The target is guanylate kinase from Bacillota.

Target sequence: MKREGLLIVVSGPSGAGKGTICKELLRKNSEIKLSVSATTRSPREGEIHGVNYYFITKETFQDMIDKDEFLEYANVYDNFYGTPKKYVFETLSKGEDVLLEIDIQGAMSVKQKYPNGVFVFILPPSLEELKNRIVKRGTESEEDIKKRFGSALSEIEKIENYNYFIINEDVEKSACELQNIINAEKNRVSRYKNDIIKMFKEEL

Starting minibinder sequence: MDYKKEVLKIAYEFKKEFGELSSFGRAVEGILMYTEEVEDEEFLRRAYEFLEENKDLNMDDRLELFIEYFLDLMEEFQ

The predicted pose of the binder on its target:
């Protein structure tokens, strides 16, 4: 059955392991497409336009902002990066799923512009593990540790804007949980009811 | 020790593992570009030592901590 693919948005606090989970998912499921960013930086040797990034000028990037053509964008080390709506929506229209691994702020921008995505929040295995990462260096003051812990908790509170969470204890298990979420969403009535009804009407 | 060379070597390892992901790829490219241009030996030494102090972490955690530390270094040396 040919129907629109899913935009899967994966984010979470630093140290949750979202990168390794995304890599494991992609290793097990080659049909999922990665989101390709646009950027204003020049390509490095060996980079290919439309494969690594969409390399565009600052003027083009600004024009796309003005026309609301990004799902999200940000400045990273004096260059702009963004997720173009066009590529993502074209891929979804072909029935292919798109994976977007991004920070919490970027995910909130995507949610605002495309609330029909699948928003997944990756959590570290425990509060103790989060605390251990905050104090890893062992040289920070009690005030610095408290501030960083408060910042981490503020990030976790953003979970209310997500559809699902995964507590990452084991990368293979977490990738399977992410795949299970994707499979379940593909059977969500609200996403596909019109396509299903149309399919049975055409049999008549 | 050539701190720039060693930091770039580790950053390319991060790029190999995570460079295709959106937020990680953007951060790694920024680290590469800035490190290639930086001349301050103390900046480079501190960046390298942070990477070595955290070498026992898995690459995901190591990179995320380094991204935060690198931004702090850039601000400090401004």
């Amino acid at each position: 059955m040919k129907r629109e693919g899913l935009l899967i948005v994966v984010s979470g606090p630093s140290g949750a392991g979202k990168g390794t989970i995304c890599k494991e998912l992609l290793r097990k499921n080659s049909e999922i497409k990665l989101s390709v960013s646009a950027t204003t930086r020049s390509p490095r040797e060996g980079e290919i336009h439309g494969v690594n990034y969409y390399f565009i000028t600052k003027e083009t990037f600004q024009d796309m902002i003005d026309k609301d053509e990004f799902l999200e964008y940000a400045n990273v080390y004096d260059n702009f990066y963004g997720t173009p709506k066009k590529y993502v929506f074209e891929t979804l229209s072909k029935g292919e799923d798109v994976l977007l691994e991004i920070d919490i702020q970027g995910a909130m921008s995507v949610k605002q512009k495309y609330p029909n995505g699948v928003f997944v929040f990756i959590l570290p295995p425990s509060l103790e593990e989060l605390k251990n990462r905050i104090v890893k260096r062992g040289t920070e003051s009690e005030e610095d540790i408290k501030k960083r812990f408060g910042s981490a908790l503020s990030e976790i509170e953003k979970i209310e804007n997500y559809n699902y969470f995964i507590i990452n204890e084991d990368v293979e298990k977490s990738a399977c949980e992410l795949q299970n979420i994707i499979n379940a969403e593909k059977n969500r009535v609200s996403r596909y009811k019109n396509d299903i009804i149309k399919m049975f009407k055409e049999e008549l | 020790m050539d701190y720039k060379k060693e930091v770039l070597k580790i950053a390319y390892e991060f790029k190999k593992e995570f460079g295709e992901l959106s937020s990680f790829g953007r951060a790694v490219e920024g680290i590469l570009m800035y490190t290639e241009e930086v001349e301050d030996e103390e900046f480079l030494r501190r960046a390298y030592e942070f990477l070595e102090e955290n070498k026992d972490l898995n690459m995901d955690d190591r990179l995320e901590l380094f991204i935060e530390y690198f931004l702090d270094l850039m601000e400090e040396f401004q």

All structures and outcomes described here are model predictions, and none has been measured experimentally.

## Design 1: L65D

L65D brings a large predicted loss in complex formation. The binder's L65, in helix 4, only grazes target R133 and R148, yet with aspartate no reliable binding mode emerges. Such slight contacts do not explain the loss; a charge in place of leucine may disturb the binder's own packing.

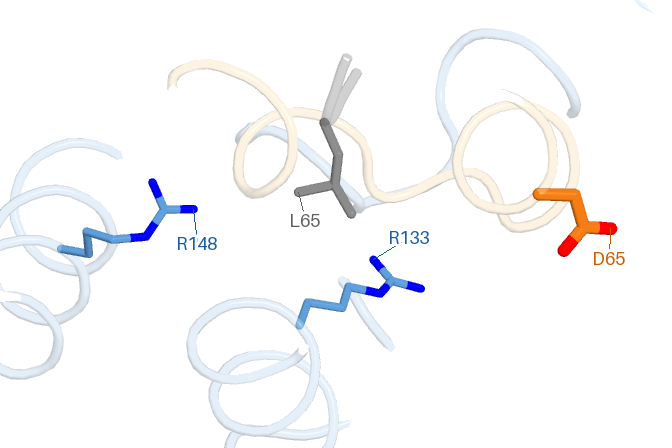
L65D laid onto the parent's pose, with the old side chain in gray, the new one in orange and target R133 and R148 in blue. The close-ups each come from a single predicted structure, whose polar contacts are dashed; some don't hold up in repeat predictions, and the text doesn't count them.

## Design 2: R26L

In silico, R26L should sharply lower affinity. From helix 2, the binder's R26 forms a salt bridge with target E72, hydrogen-bonds to S37 and T83, and rests against V76 and Y81. The leucine variant cannot be placed with confidence, probably because its side chain supplies neither charge nor hydrogen bonds.

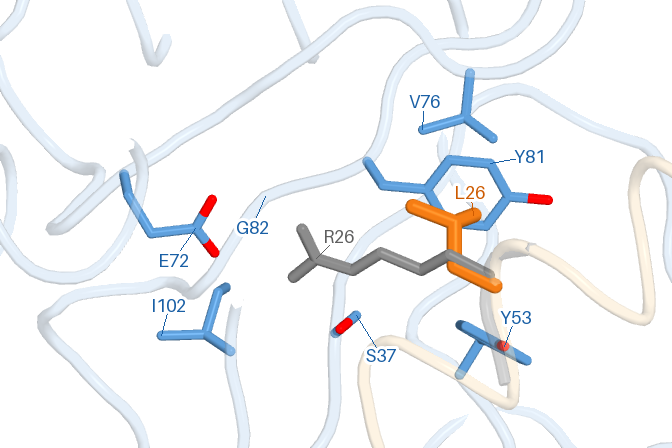
R26L laid onto the parent's pose, among target S37, E72, V76 and Y81.

## Design 3: R26K

Against the parent, the R26K variant is predicted to bind far more weakly. Lysine keeps the charge that pairs with target E72, but again no dependable complex results. The site appears to need arginine's flat guanidinium group, which can reach several partners at once.

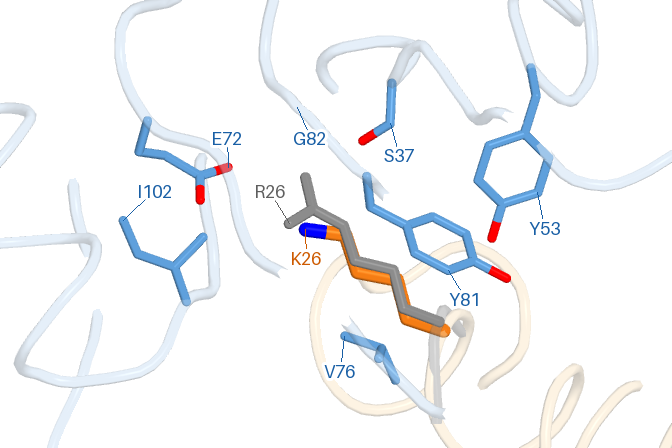
R26K among target S37, E72, V76 and Y81.

## Design 4: D61I

Given D61I, the model expects improved binding. This helix 4 position gives up a salt bridge with target R133 but still lies against it, and now also touches G15 and G17. The binder's E68 loses its salt bridge with target R148, while its E64 gains a backbone hydrogen bond to target S14. A nonpolar fit against this glycine-rich loop seems to outweigh the lost ion pairs. This design becomes the parent.

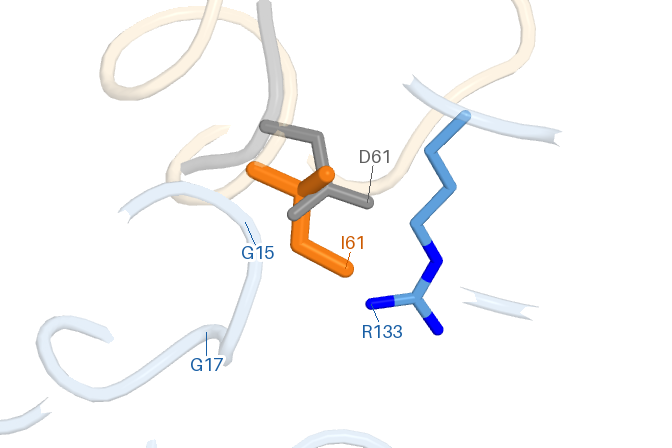
D61I beside target G15, G17 and R133.

## Design 5: A27L and E64H

A27L with E64H likely makes a much poorer binder than the parent, according to the model. Either residue at binder position 27 merely brushes target V76 and Y77. The binder's E64, however, hydrogen-bonds to the target backbone from G15 through K18 and pairs with the K18 charge, whereas histidine only leans on S14. Loops of this kind cradle anions with their backbone NH groups, so the missing carboxylate is a plausible cause, although neither substitution is tested alone.

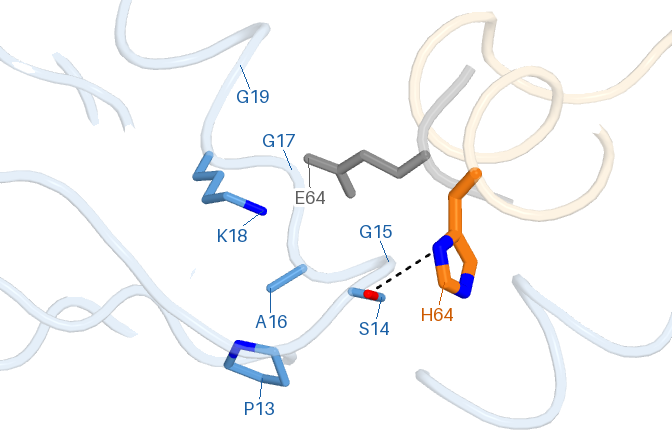
E64H beside the target segment from P13 to G19.

## Design 6: E29R

Within the binder, E29R greatly decreases predicted affinity. E29, in helix 2, lies against target R41 and R44 and forms a salt bridge with R44, though it also sits near the like charge of E47. With arginine, the model finds no convincing complex, suggesting that repulsion from the two target arginines outweighs any attraction to E47.

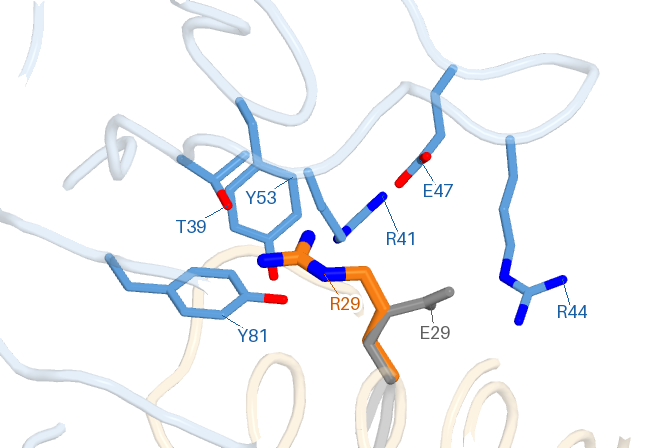
E29R laid onto the parent's pose, near target R41, R44 and E47.

## Design 7: I61Q

The computed consequence of I61Q is a loss in binding. Glutamine keeps isoleucine's contacts with target G15 and R133 but not G17, and the binder's E64 loses hydrogen bonds to target S14 and the K18 backbone. Isoleucine now outranks both aspartate and glutamine, consistent with a nonpolar preference here.

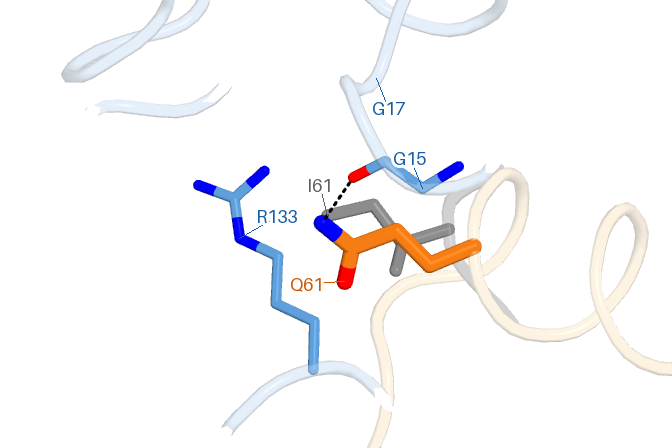
I61Q beside target G15, G17 and R133.

## Design 8: E29D and D60E

In silico, E29D with D60E should raise affinity. The binder's shorter D29 shifts its salt bridge from target R44 to R41 and adds hydrogen bonds to Y53 and Y81. In helix 4, the binder's longer E60 keeps the hydrogen bonds to target G19 and T20 and also reaches the K18 backbone. Both substitutions preserve charge while apparently placing it better, but their contributions cannot be separated. Both are carried forward.

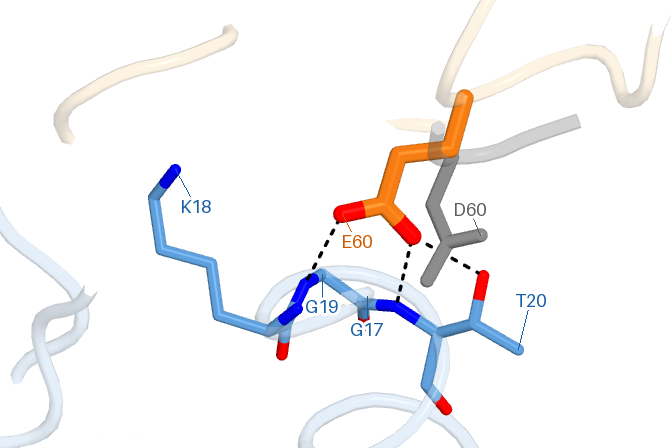
D60E beside target G17, K18, G19 and T20.

## Design 9: S23K and L65M

The variant with S23K and L65M is predicted to bind far more weakly than the parent. Near the start of helix 2, the binder's K23 retains the backbone bonds to target E101 and extends to D103, but loses serine's side-chain hydrogen bond to E101. Binder M65 touches target I134, as leucine does. Elsewhere, binder D29 loses its hydrogen bond to target Y81. Lysine may be too bulky for this close approach, though methionine could share the blame.

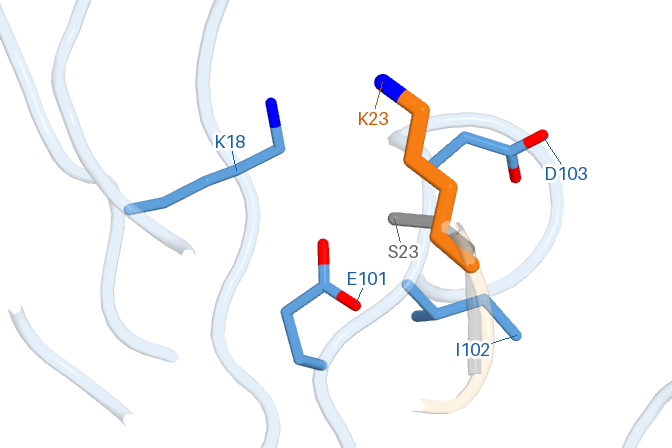
S23K near target K18, E101, I102 and D103.

## Design 10: D29M and M33F

Given D29M and M33F, the model expects greatly diminished binding. In the parent, D29 bonds to target R41, Y53 and Y81, while the binder's M33, a helical turn away, lies against target V76, Y77 and N79. The variant has no trustworthy placement. Losing the carboxylate is a reasonable explanation in light of E29R, but the rigid phenyl ring may also fit badly.

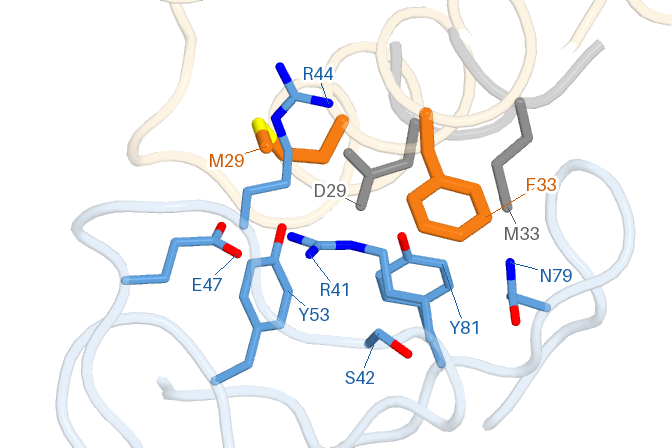
D29M and M33F near target R41, R44, Y53, N79 and Y81.

## Design 11: I67Y

I67Y is expected to make a better binder than the parent. The isoleucine, in helix 4, has no consistent target contact, and tyrosine only skims target V76. Elsewhere, binder L21 gains contact with target L34, and binder M33 with target R41. The direct contact explains little, so the ring may act by adjusting how the helices sit. This design becomes the parent.

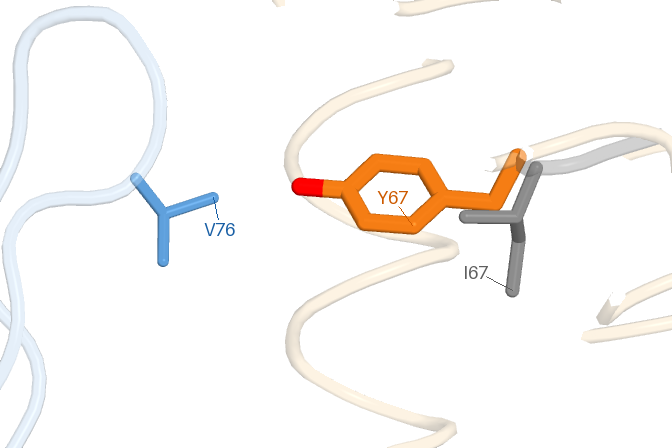
I67Y near target V76.

## Design 12: E20Y

E20Y leaves predicted affinity essentially unaltered. Glutamate and tyrosine both rest on target L34 from this binder loop. The binder's E17 and F18 lose contacts with target K23, and its L21 with target L34, at no evident net cost. The parent is retained.

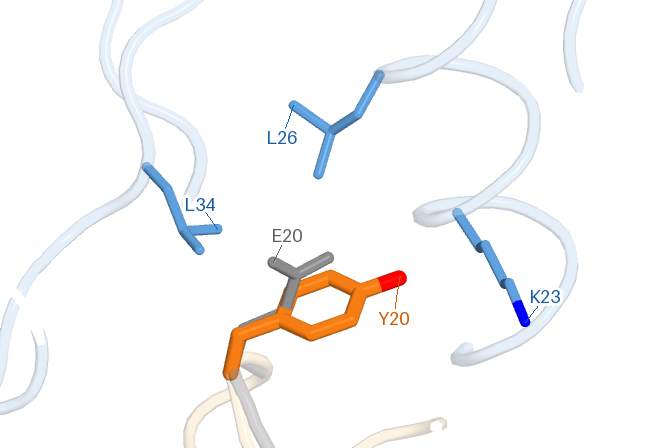
E20Y near target K23, L26 and L34.

## Design 13: M33V

M33V makes no appreciable difference to computed complex formation. Methionine spans target R41, V76, Y77 and N79, whereas valine reaches only Y77. The wider contact therefore seems dispensable, although methionine stays in the parent.

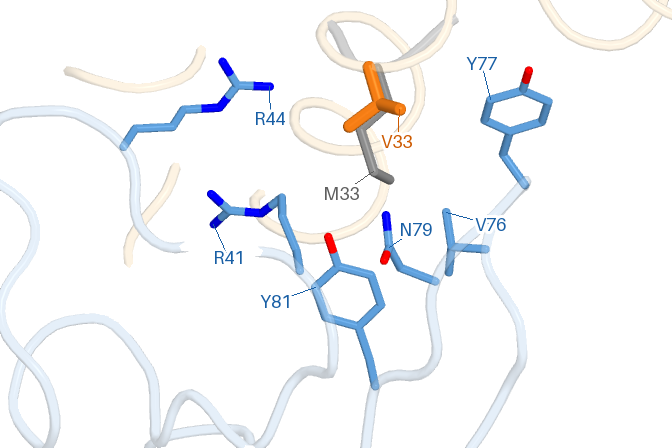
M33V near target R41, V76, Y77 and N79.

## Design 14: R26Q

In silico, R26Q should lower affinity. Glutamine lies against target V76 and Y81 but lacks arginine's salt bridge with E72 and hydrogen bond to S37, which probably accounts for the decline. The penalty is milder than for leucine or lysine, but those designs have a different parent.

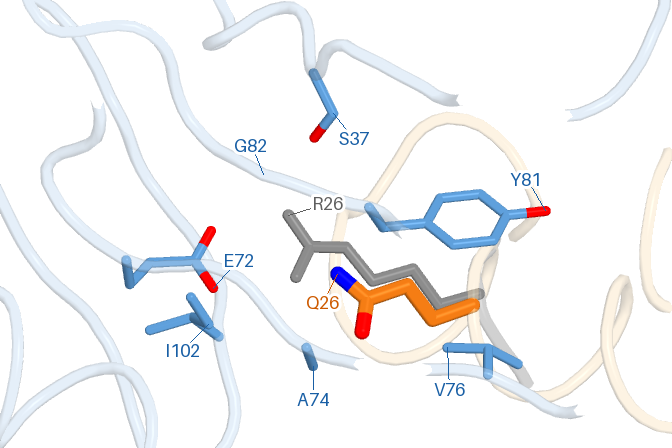
R26Q among target S37, E72, V76 and Y81.

## Design 15: S22A

The S22A variant and the parent are predicted to bind about equally. At the start of helix 2, alanine keeps the backbone-to-backbone hydrogen bond with target E101, though another backbone bond to E101 disappears, as does the contact of binder F50 with target R137. The serine hydroxyl appears unnecessary, and the parent stands.

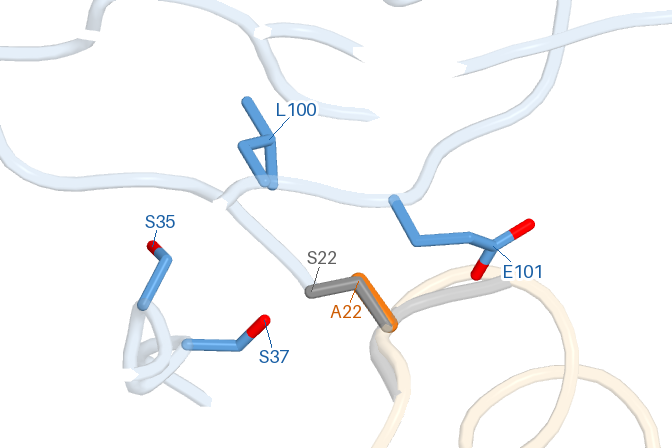
S22A near target S35, S37, L100 and E101.

## What the target asks of a binder

The best design carries E29D, D60E, D61I and I67Y. It is predicted to bind far better than the start, and its interface is modelled with confidence.

Its sequence is: MDYKKEVLKIAYEFKKEFGELSSFGRAVDGILMYTEEVEDEEFLRRAYEFLEENKDLNMEIRLELFYEYFLDLMEEFQ

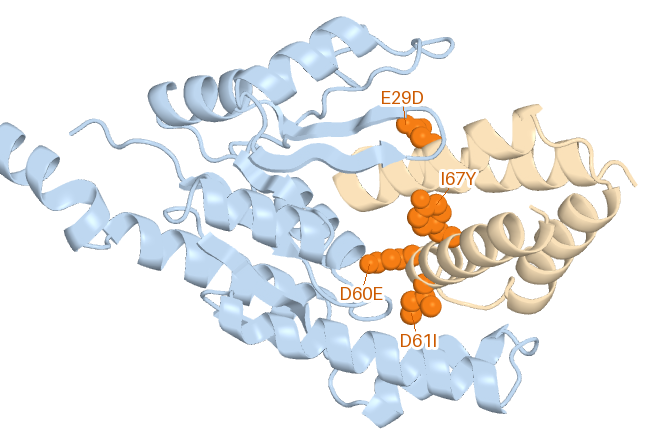
The whole final complex, with the target in pale blue, the binder in pale orange and side chains that differ from the start as orange spheres.

On binder helix 4, the predictions favor carboxylates at positions 60 and 64, facing the target backbone from G15 to T20 and the K18 charge. Both are glutamates in the best design, though each is varied only alongside another substitution. Single substitutions support nonpolar isoleucine at 61, leucine over aspartate at 65, and tyrosine over isoleucine at 67.

On binder helix 2, they favor arginine at 26 for target E72 and S37, and an acid at 29 for target R41, with aspartate also reaching Y53 and Y81. Less certainly, they favor a small hydrogen-bonding residue at 23 against target E101. Binder positions 20, 22 and 33 tolerate tyrosine, alanine and valine, respectively.

The predictions argue against replacing the binder's R26, even with lysine, reversing the charge at 29, or putting a polar residue at 61 or an acid at 65. Removing the carboxylate at 29 or 64 also looks costly. Matching charges is not enough on this surface, where the shape and reach of a side chain appear to matter as well.